The target is the molybdopterin synthase catalytic subunit from Gammaproteobacteria, with the sequence: MITLHISEQDFDVNELYQKLVNTNSTAGAVVMFVGKVRDFSQNGGIAGMSLEHYPGMTENALGNILREAESRWGLDAVTAIHRVGRLKVDDQIVFVGVSSHHREDAFLAAQFIMDYLKNDVPIWKKELTQSGEQKWATYNQKEQHAKARWRENVKV

The starting design is a minibinder of 93 residues, with the sequence: MSEEDRILEILIKAFPFVKEMPDEHKEKLKKHFVRVKKYNLAASREPRMSPEEARRYRRSLRELIRRIEKAAETSDEETREVAEELLRVLRRR

Backbone model:
């Protein structure tokens, strides 16, 4: 079962956890990741961020990633929620949850999803500085390197 | 002109704000749609979802298709051919 949502609205981690475990009561492992807005970047302090996306493109990209993860590791359930719009420091940005019969598969799938989400899902960040300026976030080599670990076995 | 460059041209027409993006953002977007072609060909099924989530997903996909169709109408023959190939993949779902 795949749950996919791109929204400005916040999400409730406990509700998402309950959905993951209720989809298959015999699953042995649940792994969850939550990303939050940090208060600093390479260029100093930030007050928040604005997340832009294009409807259709975002959902298509994320859906393809979730389906590949579900198939590759035989997941019982997978959930990805990504916020868009204006966010403040400490706001939740993204939730990724997976349930599986096997602990290792759950961890690998969650990491795979996050690596591809950060690199290949078209969501763009403008950082809001302490002075009120908006600047597009820069990408770095660490994000490209993170995805490379999947090349030999990836069909996405 | 490469297939990736033609895809970017289609996306700029479909989503005018793409033109304003920094080059590194444009490169990520191109890479995304190359993966959409490859990924959709390898897995032509809609992801399993609840009925409500599936309706939202299908609506979003229809909007993407509509925008690419409109962009193709104003494109040269070679770019239109790339757009039609992408549409063929997207319309399978």
């Amino acid at each position: 079962m795949i749950t996919l949502h791109i929204s400005e609205q916040d999400f409730d981690v406990n509700e998402l956890y309950q959905k993951l475990v209720n989809t298959n009561s015999t699953a042995g492992a649940v792994v969850m990741f939550v990303g939050k807005v940090r208060d600093f970047s390479q260029n100093g302090g930030i007050a928040g961020m604005s997340l832009e996306h294009y409807p259709g493109m975002t959902e298509n990209a994320l859906g393809n990633i979730l389906r590949e993860a579900e198939s590759r590791w035989g997941l019982d359930a997978v959930t990805a929620i990504h916020r868009v719009g204006r966010l403040k420091v400490d706001d939740q940005i993204v939730f990724v949850g997976v349930s599986s019969h096997h602990r290792e598969d759950a961890f690998l799938a969650a990491q795979f999803i996050m690596d591809y989400l950060k690199n290949d899902v078209p969501i763009w960040k403008k950082e809001l500085t302490q002075s009120g300026e908006q600047k597009w976030a820069t990408y770095n080599q660490k994000e490209q390197h993170a995805k490379a670990r999947w090349r030999e076995n990836v069909k996405v | 002109m490469s297939e990736e460059d033609r895809i970017l041209e289609i996306l700029i027409k479909a989503f005018p704000f793409v033109k304003e993006m920094p080059d590194e953002h444009k490169e990520k977007l191109k890479k995304h749609f190359v993966r959409v072609k490859k990924y959709n060909l390898a897995a032509s099924r809609e992801p399993r979802m609840s009925p409500e989530e599936a309706r939202r997903y299908r609506r979003s996909l229809r909007e993407l298709i509509r925008r690419i169709e409109k962009a193709a109408e104003t494109s040269d023959e070679e770019t239109r051919e790339v757009a039609e190939e992408l549409l063929r993949v997207l319309r399978r779902r």

One part of the site is largely hydrophobic. Here the target's Tyr54, Met57, Pro122, Trp124 and Trp136 meet aromatic and aliphatic side chains in and around the binder's second and third helices. The other part is more polar: the target's N-terminal strand and its helical residues Lys19, Glu59, Asn60, Arg67 and Glu70 face the binder's fourth helix and the loop leading into it.

Every structure and every verdict on binding here is computed rather than measured. Each trial alters the best binder so far, called the template, and is judged against it.

In the first trial, p.Tyr39Gln leaves predicted affinity about the same. Tyr39, in the binder's third helix, only grazes the target's Lys155 and Val156, and the glutamine makes an equally faint contact with the target's Asn64. One marginal contact replaces another, and the starting design remains the template.

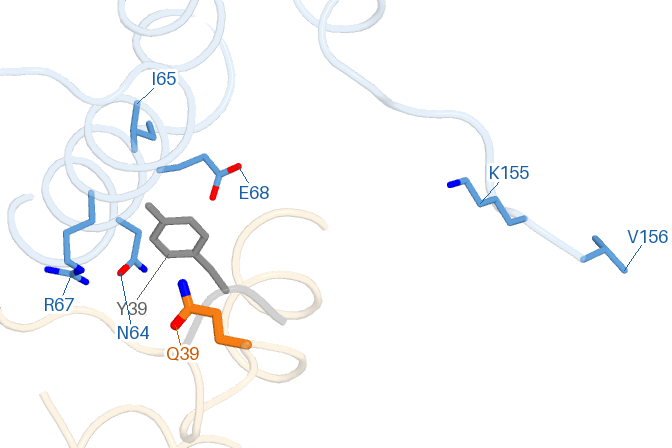
The p.Tyr39Gln change, with the old side chain in gray, the new one in orange, and target residues including Asn64, Lys155 and Val156 in blue. The close-ups each come from a single predicted structure, whose polar contacts are dashed; the text counts only contacts that most of the models share.

The change p.Glu20Met ranks worse. Glu20, in the binder's second helix, only brushes the target's Trp136, yet with methionine the binder cannot be placed reliably on the target. So slight a contact does not explain the loss, although trading a charge for a hydrophobic group at a probably exposed position may carry a cost.

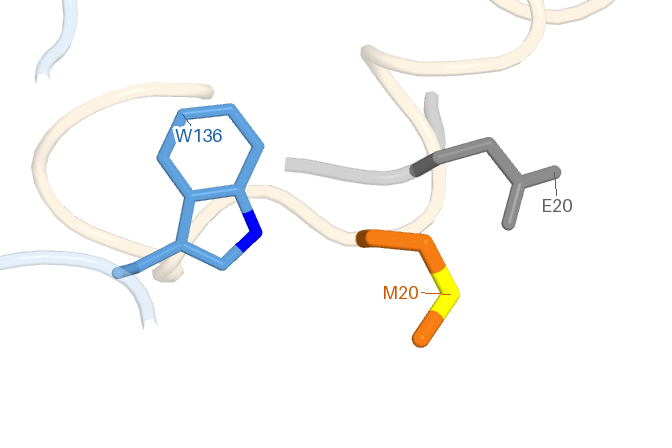
The p.Glu20Met change beside the target's Trp136.

Made together, p.Met21Ser/p.Tyr39Gln have no clear effect on the ranking and are not kept. The binder's loop residue Met21 lies against the target's Trp124, whereas the short serine just reaches the target's Trp136. Gln39 again skims the target's Asn64. Since the glutamine is neutral alone, the methionine's packing appears dispensable.

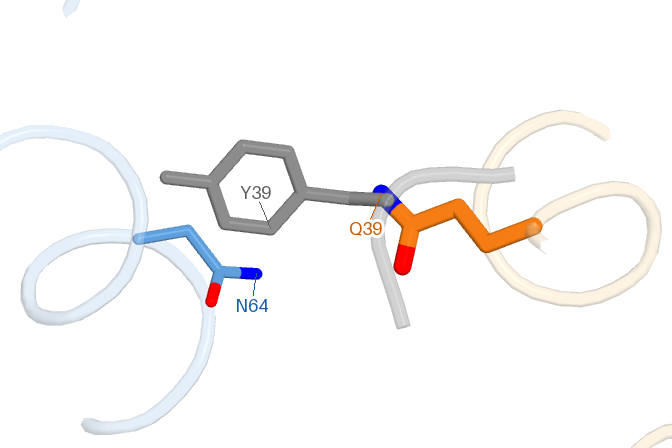
The p.Tyr39Gln change near the target's Asn64, with the old binder laid onto the new pose.

With p.Pro22Met, predicted affinity falls. Pro22 sits in the loop before the binder's third helix and rests on the target's Trp136; the variant yields no dependable model of the complex. Proline restricts the backbone and offers a compact ring to an aromatic face, and a flexible methionine may do neither job as well.

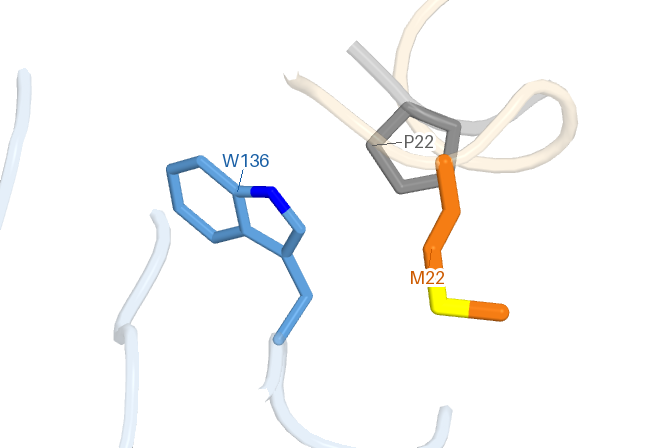
The p.Pro22Met change next to the target's Trp136.

The change p.Glu20Asp is computed to be neutral, and the template stands. Aspartate keeps the same glancing contact with the target's Trp136 as glutamate. Set beside the methionine result, this suggests that charge or polarity matters more at binder position 20 than side-chain length.

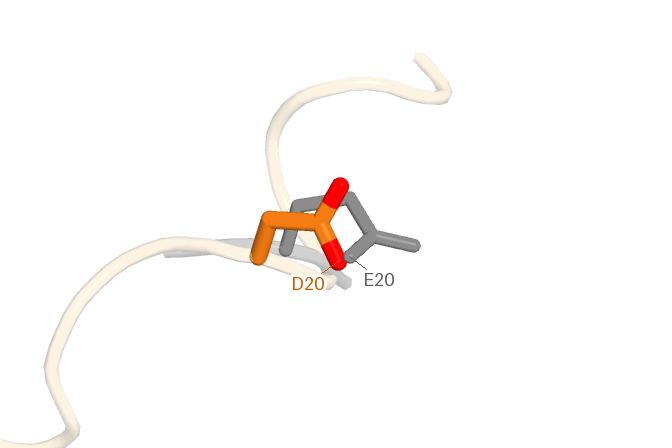
The p.Glu20Asp change, with no target residue near enough to be drawn.

In the next trial, p.Lys38Phe ranks level with the template and is set aside. Neither side chain at this position in the binder's third helix holds a steady contact with the target. An aromatic ring presumably adds little unless it has a surface to lie against.

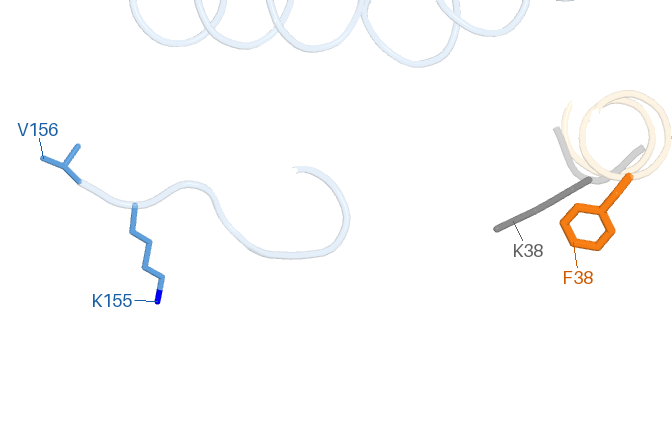
The p.Lys38Phe change, shown with the target's Lys155 and Val156.

The change p.Leu64His is predicted to destabilize the complex. Leu64, in the binder's fourth helix, covers the target's Gly56 and Met57, and with histidine the binding arrangement becomes uncertain. A glycine and a methionine offer a surface suited to an aliphatic side chain, where a polar imidazole may be buried without adequate hydrogen-bond partners.

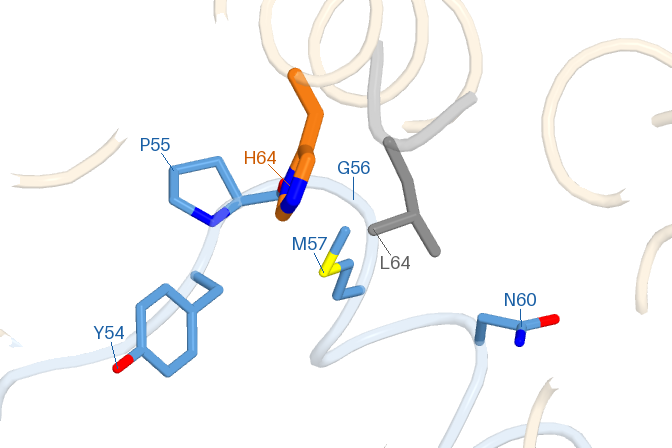
The p.Leu64His change among the target's Tyr54, Pro55, Gly56, Met57 and Asn60.

The charge reversal p.Glu53Lys ranks far worse. In the template, Glu53 of the binder's fourth helix lies against the target's Thr3 and forms a salt bridge with its Lys19. No trustworthy pose emerges for the variant. The likely reason is that lysine both removes the attraction and brings a positive charge up to another.

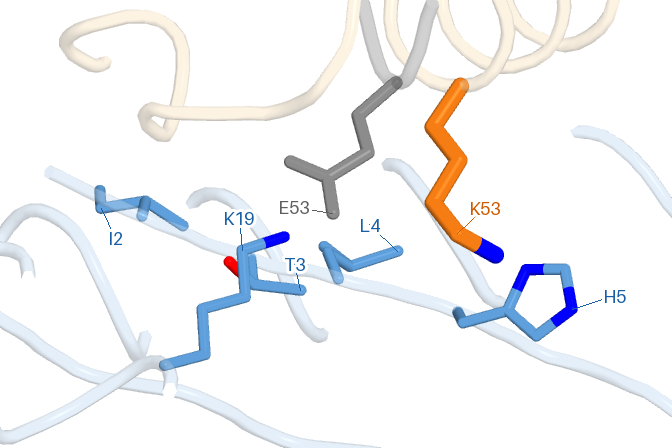
The p.Glu53Lys change near the target's Thr3, His5 and Lys19, with the variant laid onto the earlier design's pose.

The pair p.His25Leu/p.Lys28Phe is computed to be unfavorable. Both positions lie in the binder's third helix, where His25 contacts the target's Trp124 and Trp136, and Lys28 the target's Tyr139. The variant cannot be positioned with confidence. Greater hydrophobicity is evidently not enough to suit these aromatic neighbors, but the loss cannot be assigned to either change alone.

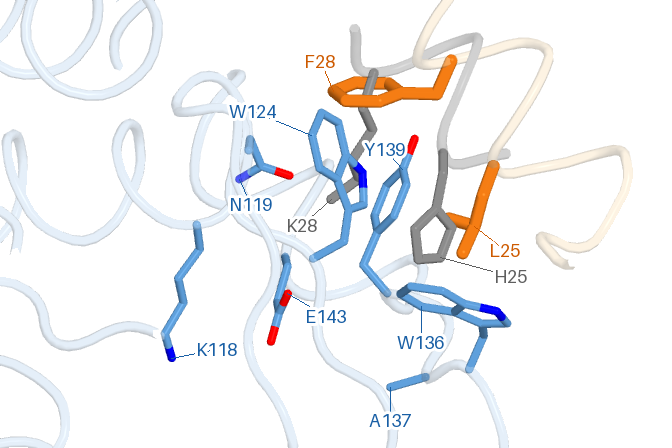
The p.His25Leu/p.Lys28Phe changes, with target residues including Asn119, Trp124, Trp136 and Tyr139.

Under p.Phe15Thr/p.Leu29Arg, predicted affinity falls steeply. The binder's loop residue Phe15 packs against the target's Tyr54 and Met57, while Leu29 in the binder's third helix meets the target's Trp124. The variant has no convincing bound model. Threonine removes a large nonpolar surface and arginine brings charge into a hydrophobic patch, so either or both could be responsible.

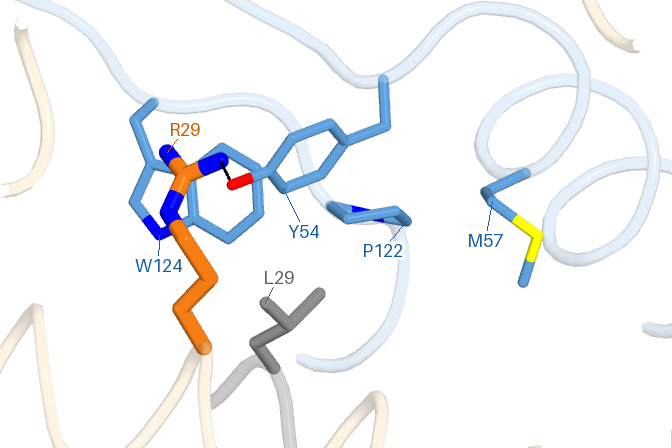
The p.Leu29Arg change amid the target's Tyr54, Met57, Pro122 and Trp124.

The change p.Phe33Tyr ranks worse than the template, which is still the starting design. Phe33, in the binder's third helix, presses on the target's Met57, and with tyrosine the pose is in doubt. The only addition is a hydroxyl, which may lack room or a polar partner at this spot.

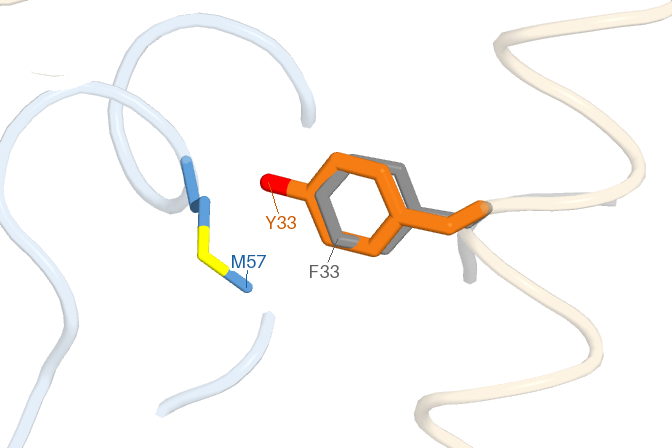
The p.Phe33Tyr change beside the target's Met57.

Together, p.Phe15Tyr/p.Val18Leu are predicted to stabilize the complex, and the variant becomes the template. The binder's Tyr15 keeps the ring contacts with the target's Tyr54 and Met57, and now also packs against the target's Pro55 and hydrogen-bonds to its backbone. Leu18, in the binder's second helix, meets the target's Tyr54 as valine does. Elsewhere, the binder's Tyr57 gains contact with the target's Leu4, while the binder's Ser60 loses its hydrogen bond to the target's Glu59. A hydroxyl that finds a partner is a plausible source of the gain, but so is the larger leucine, and the trial does not separate them.

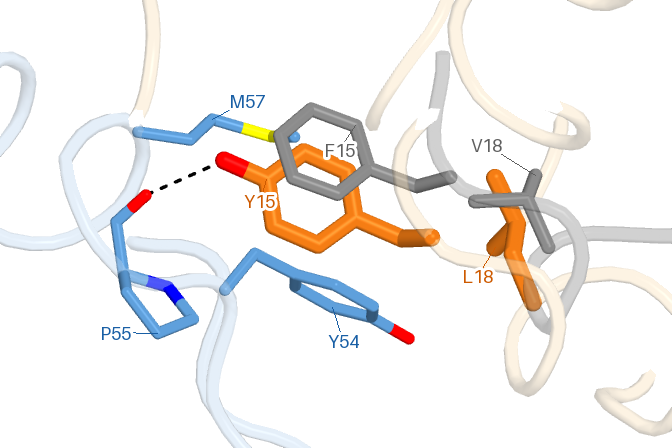
The p.Phe15Tyr/p.Val18Leu changes with the target's Tyr54, Pro55 and Met57.

With p.Arg45Leu, predicted affinity rises, and the change is carried forward. Arg45, in the loop before the binder's fourth helix, lies against the target's Arg67 and hydrogen-bonds to it through its own backbone. Leucine gives up that bond and packs against both Gly63 and Arg67 of the target. The binder's Arg48 gains packing with the target's Ile2 and Arg67, though the binder's Tyr57 loses its contact with the target's Leu4. Leucine probably suits the exposed helix surface at the glycine, and it avoids placing positive charges side by side.

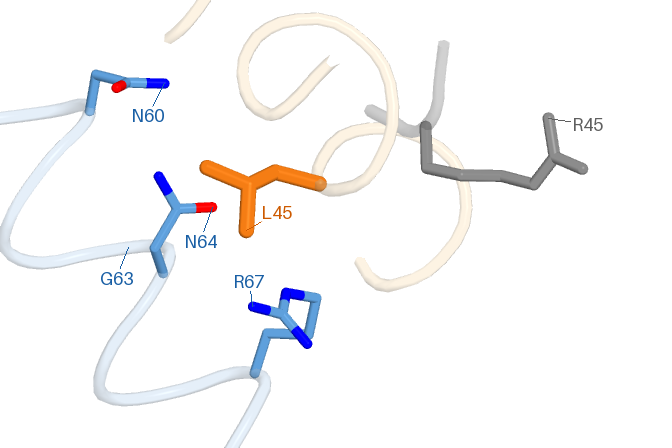
The p.Arg45Leu change with the target's Asn60, Gly63, Asn64 and Arg67, the old binder being laid onto the new pose.

The change p.Lys28Arg is computed to be favorable and enters the template. By this stage the binder's Lys28 hydrogen-bonds to the backbone of the target's Asn119 and touches its Tyr139. Arginine keeps the bond but not the packing, and the binder's Phe17 loses contact with the target's Tyr54. A guanidinium group offers more ways to donate hydrogen bonds, but the contacts themselves do not account for the improvement.

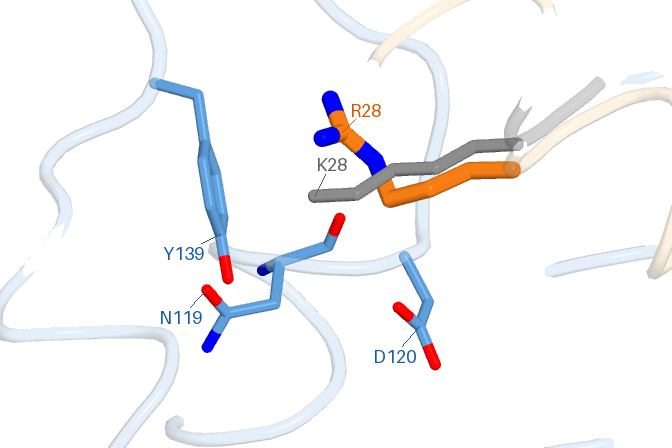
The p.Lys28Arg change near the target's Asn119, Asp120 and Tyr139.

The same substitution a helical turn along, p.Lys31Arg, leaves the ranking essentially unchanged and is not retained. Neither residue engages the target steadily, and the charge is the same, so the interface has little to respond to.

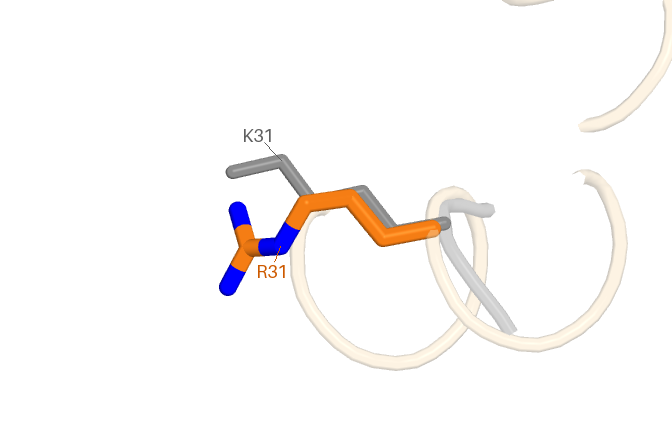
The p.Lys31Arg change, with no target residue close enough to appear.

The combination p.Met21Arg/p.Glu53Asp ranks better and becomes the template. Beforehand, the binder's Met21 lies against the target's Trp124 and Trp136. Arginine retains the Trp136 contact and adds a salt bridge to the target's Glu52, as befits a long side chain with a charged tip. The binder's Asp53 preserves the salt bridge to the target's Lys19 but no longer packs against its Thr3.

Neighboring binder residues also shift: Phe17 moves from the target's Trp124 back to its Tyr54, His25 moves from the target's Pro122 to its Trp124 and Trp136, and Arg48 loses its packing against the target's Arg67. The new salt bridge is an attractive explanation, consistent with the apparent neutrality of serine at position 21, but neither change is tested alone.

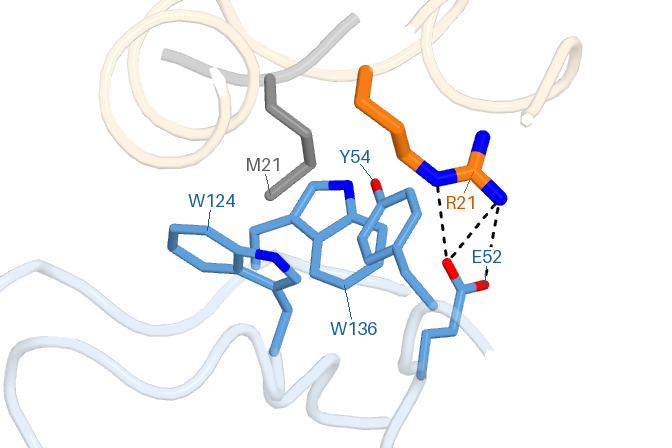
The p.Met21Arg change among the target's Glu52, Tyr54, Trp124 and Trp136.

With p.Leu90Ile, predicted affinity falls, so leucine stays. Leu90, in the binder's fifth helix, makes only fleeting contact with the target's Asn60, and isoleucine makes no stable contact. The larger differences lie elsewhere. The binder's Leu11 and Arg28 gain packing with the target's Met57 and Asn119, respectively, and the binder's Asn40 gains a hydrogen bond to the target's Asn60. Against this, the binder's Leu41 leaves the target's Val156, and the binder's Ala43 loses both its packing and its backbone hydrogen bond with the target's Asn64. The β-branched isoleucine may disturb the binder's own helix packing and so displace this loop.

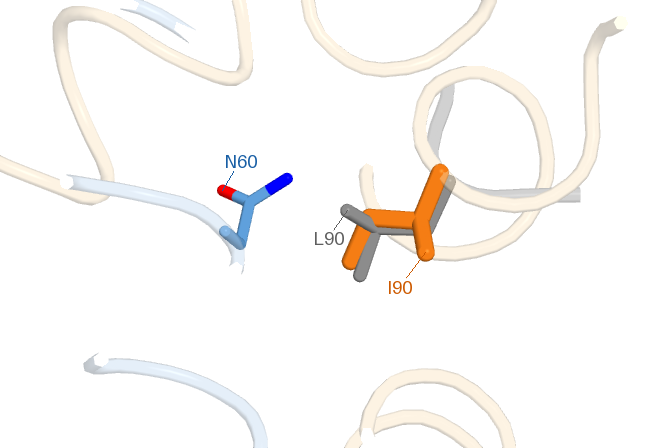
The p.Leu90Ile change, shown with the target's Asn60.

The best design overall carries p.Phe15Tyr/p.Val18Leu/p.Met21Arg/p.Lys28Arg/p.Arg45Leu/p.Glu53Asp. It ranks far better than the starting design, and its interface is predicted with confidence. Its sequence is: MSEEDRILEILIKAYPFLKERPDEHKERLKKHFVRVKKYNLAASLEPRMSPEDARRYRRSLRELIRRIEKAAETSDEETREVAEELLRVLRRR

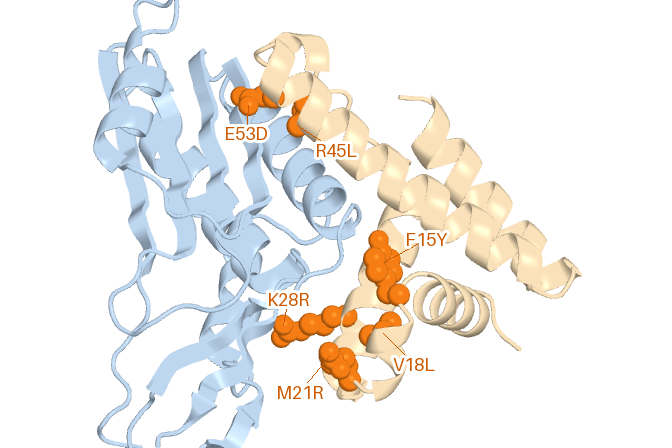
The whole final complex, with the target in pale blue, the binder in pale orange, and side chains that differ from the start as orange spheres.

On the hydrophobic part of this target, the predictions favor close, largely nonpolar packing around Tyr54 and Met57, supplied by the binder's Tyr15, Phe17, Leu18, Leu29, Phe33 and Leu64. A hydroxyl is accommodated at position 15, where it reaches the target's backbone, but is disfavored at position 33. Beside the target's Trp124, Trp136 and Tyr139, the favored binder keeps Pro22 and His25 and has arginine at positions 21 and 28. In the final model, the first arginine pairs with the target's Glu52 and the second lies against its Trp124 and Tyr139.

On the polar part, the predictions favor an acidic residue at binder position 53 facing the target's Lys19, and leucine at position 45 over the target's Gly63 and Arg67. The binder's Arg48, never varied, bonds to the backbone of the target's Ile2 and pairs with its Glu70 in both the starting and final models. The changes tried at binder positions 31, 38 and 39 make little predicted difference. The models argue against lysine at 53, histidine at 64, methionine at 20 or 22 and isoleucine at 90, and against combining threonine at 15 with arginine at 29, or leucine at 25 with phenylalanine at 28.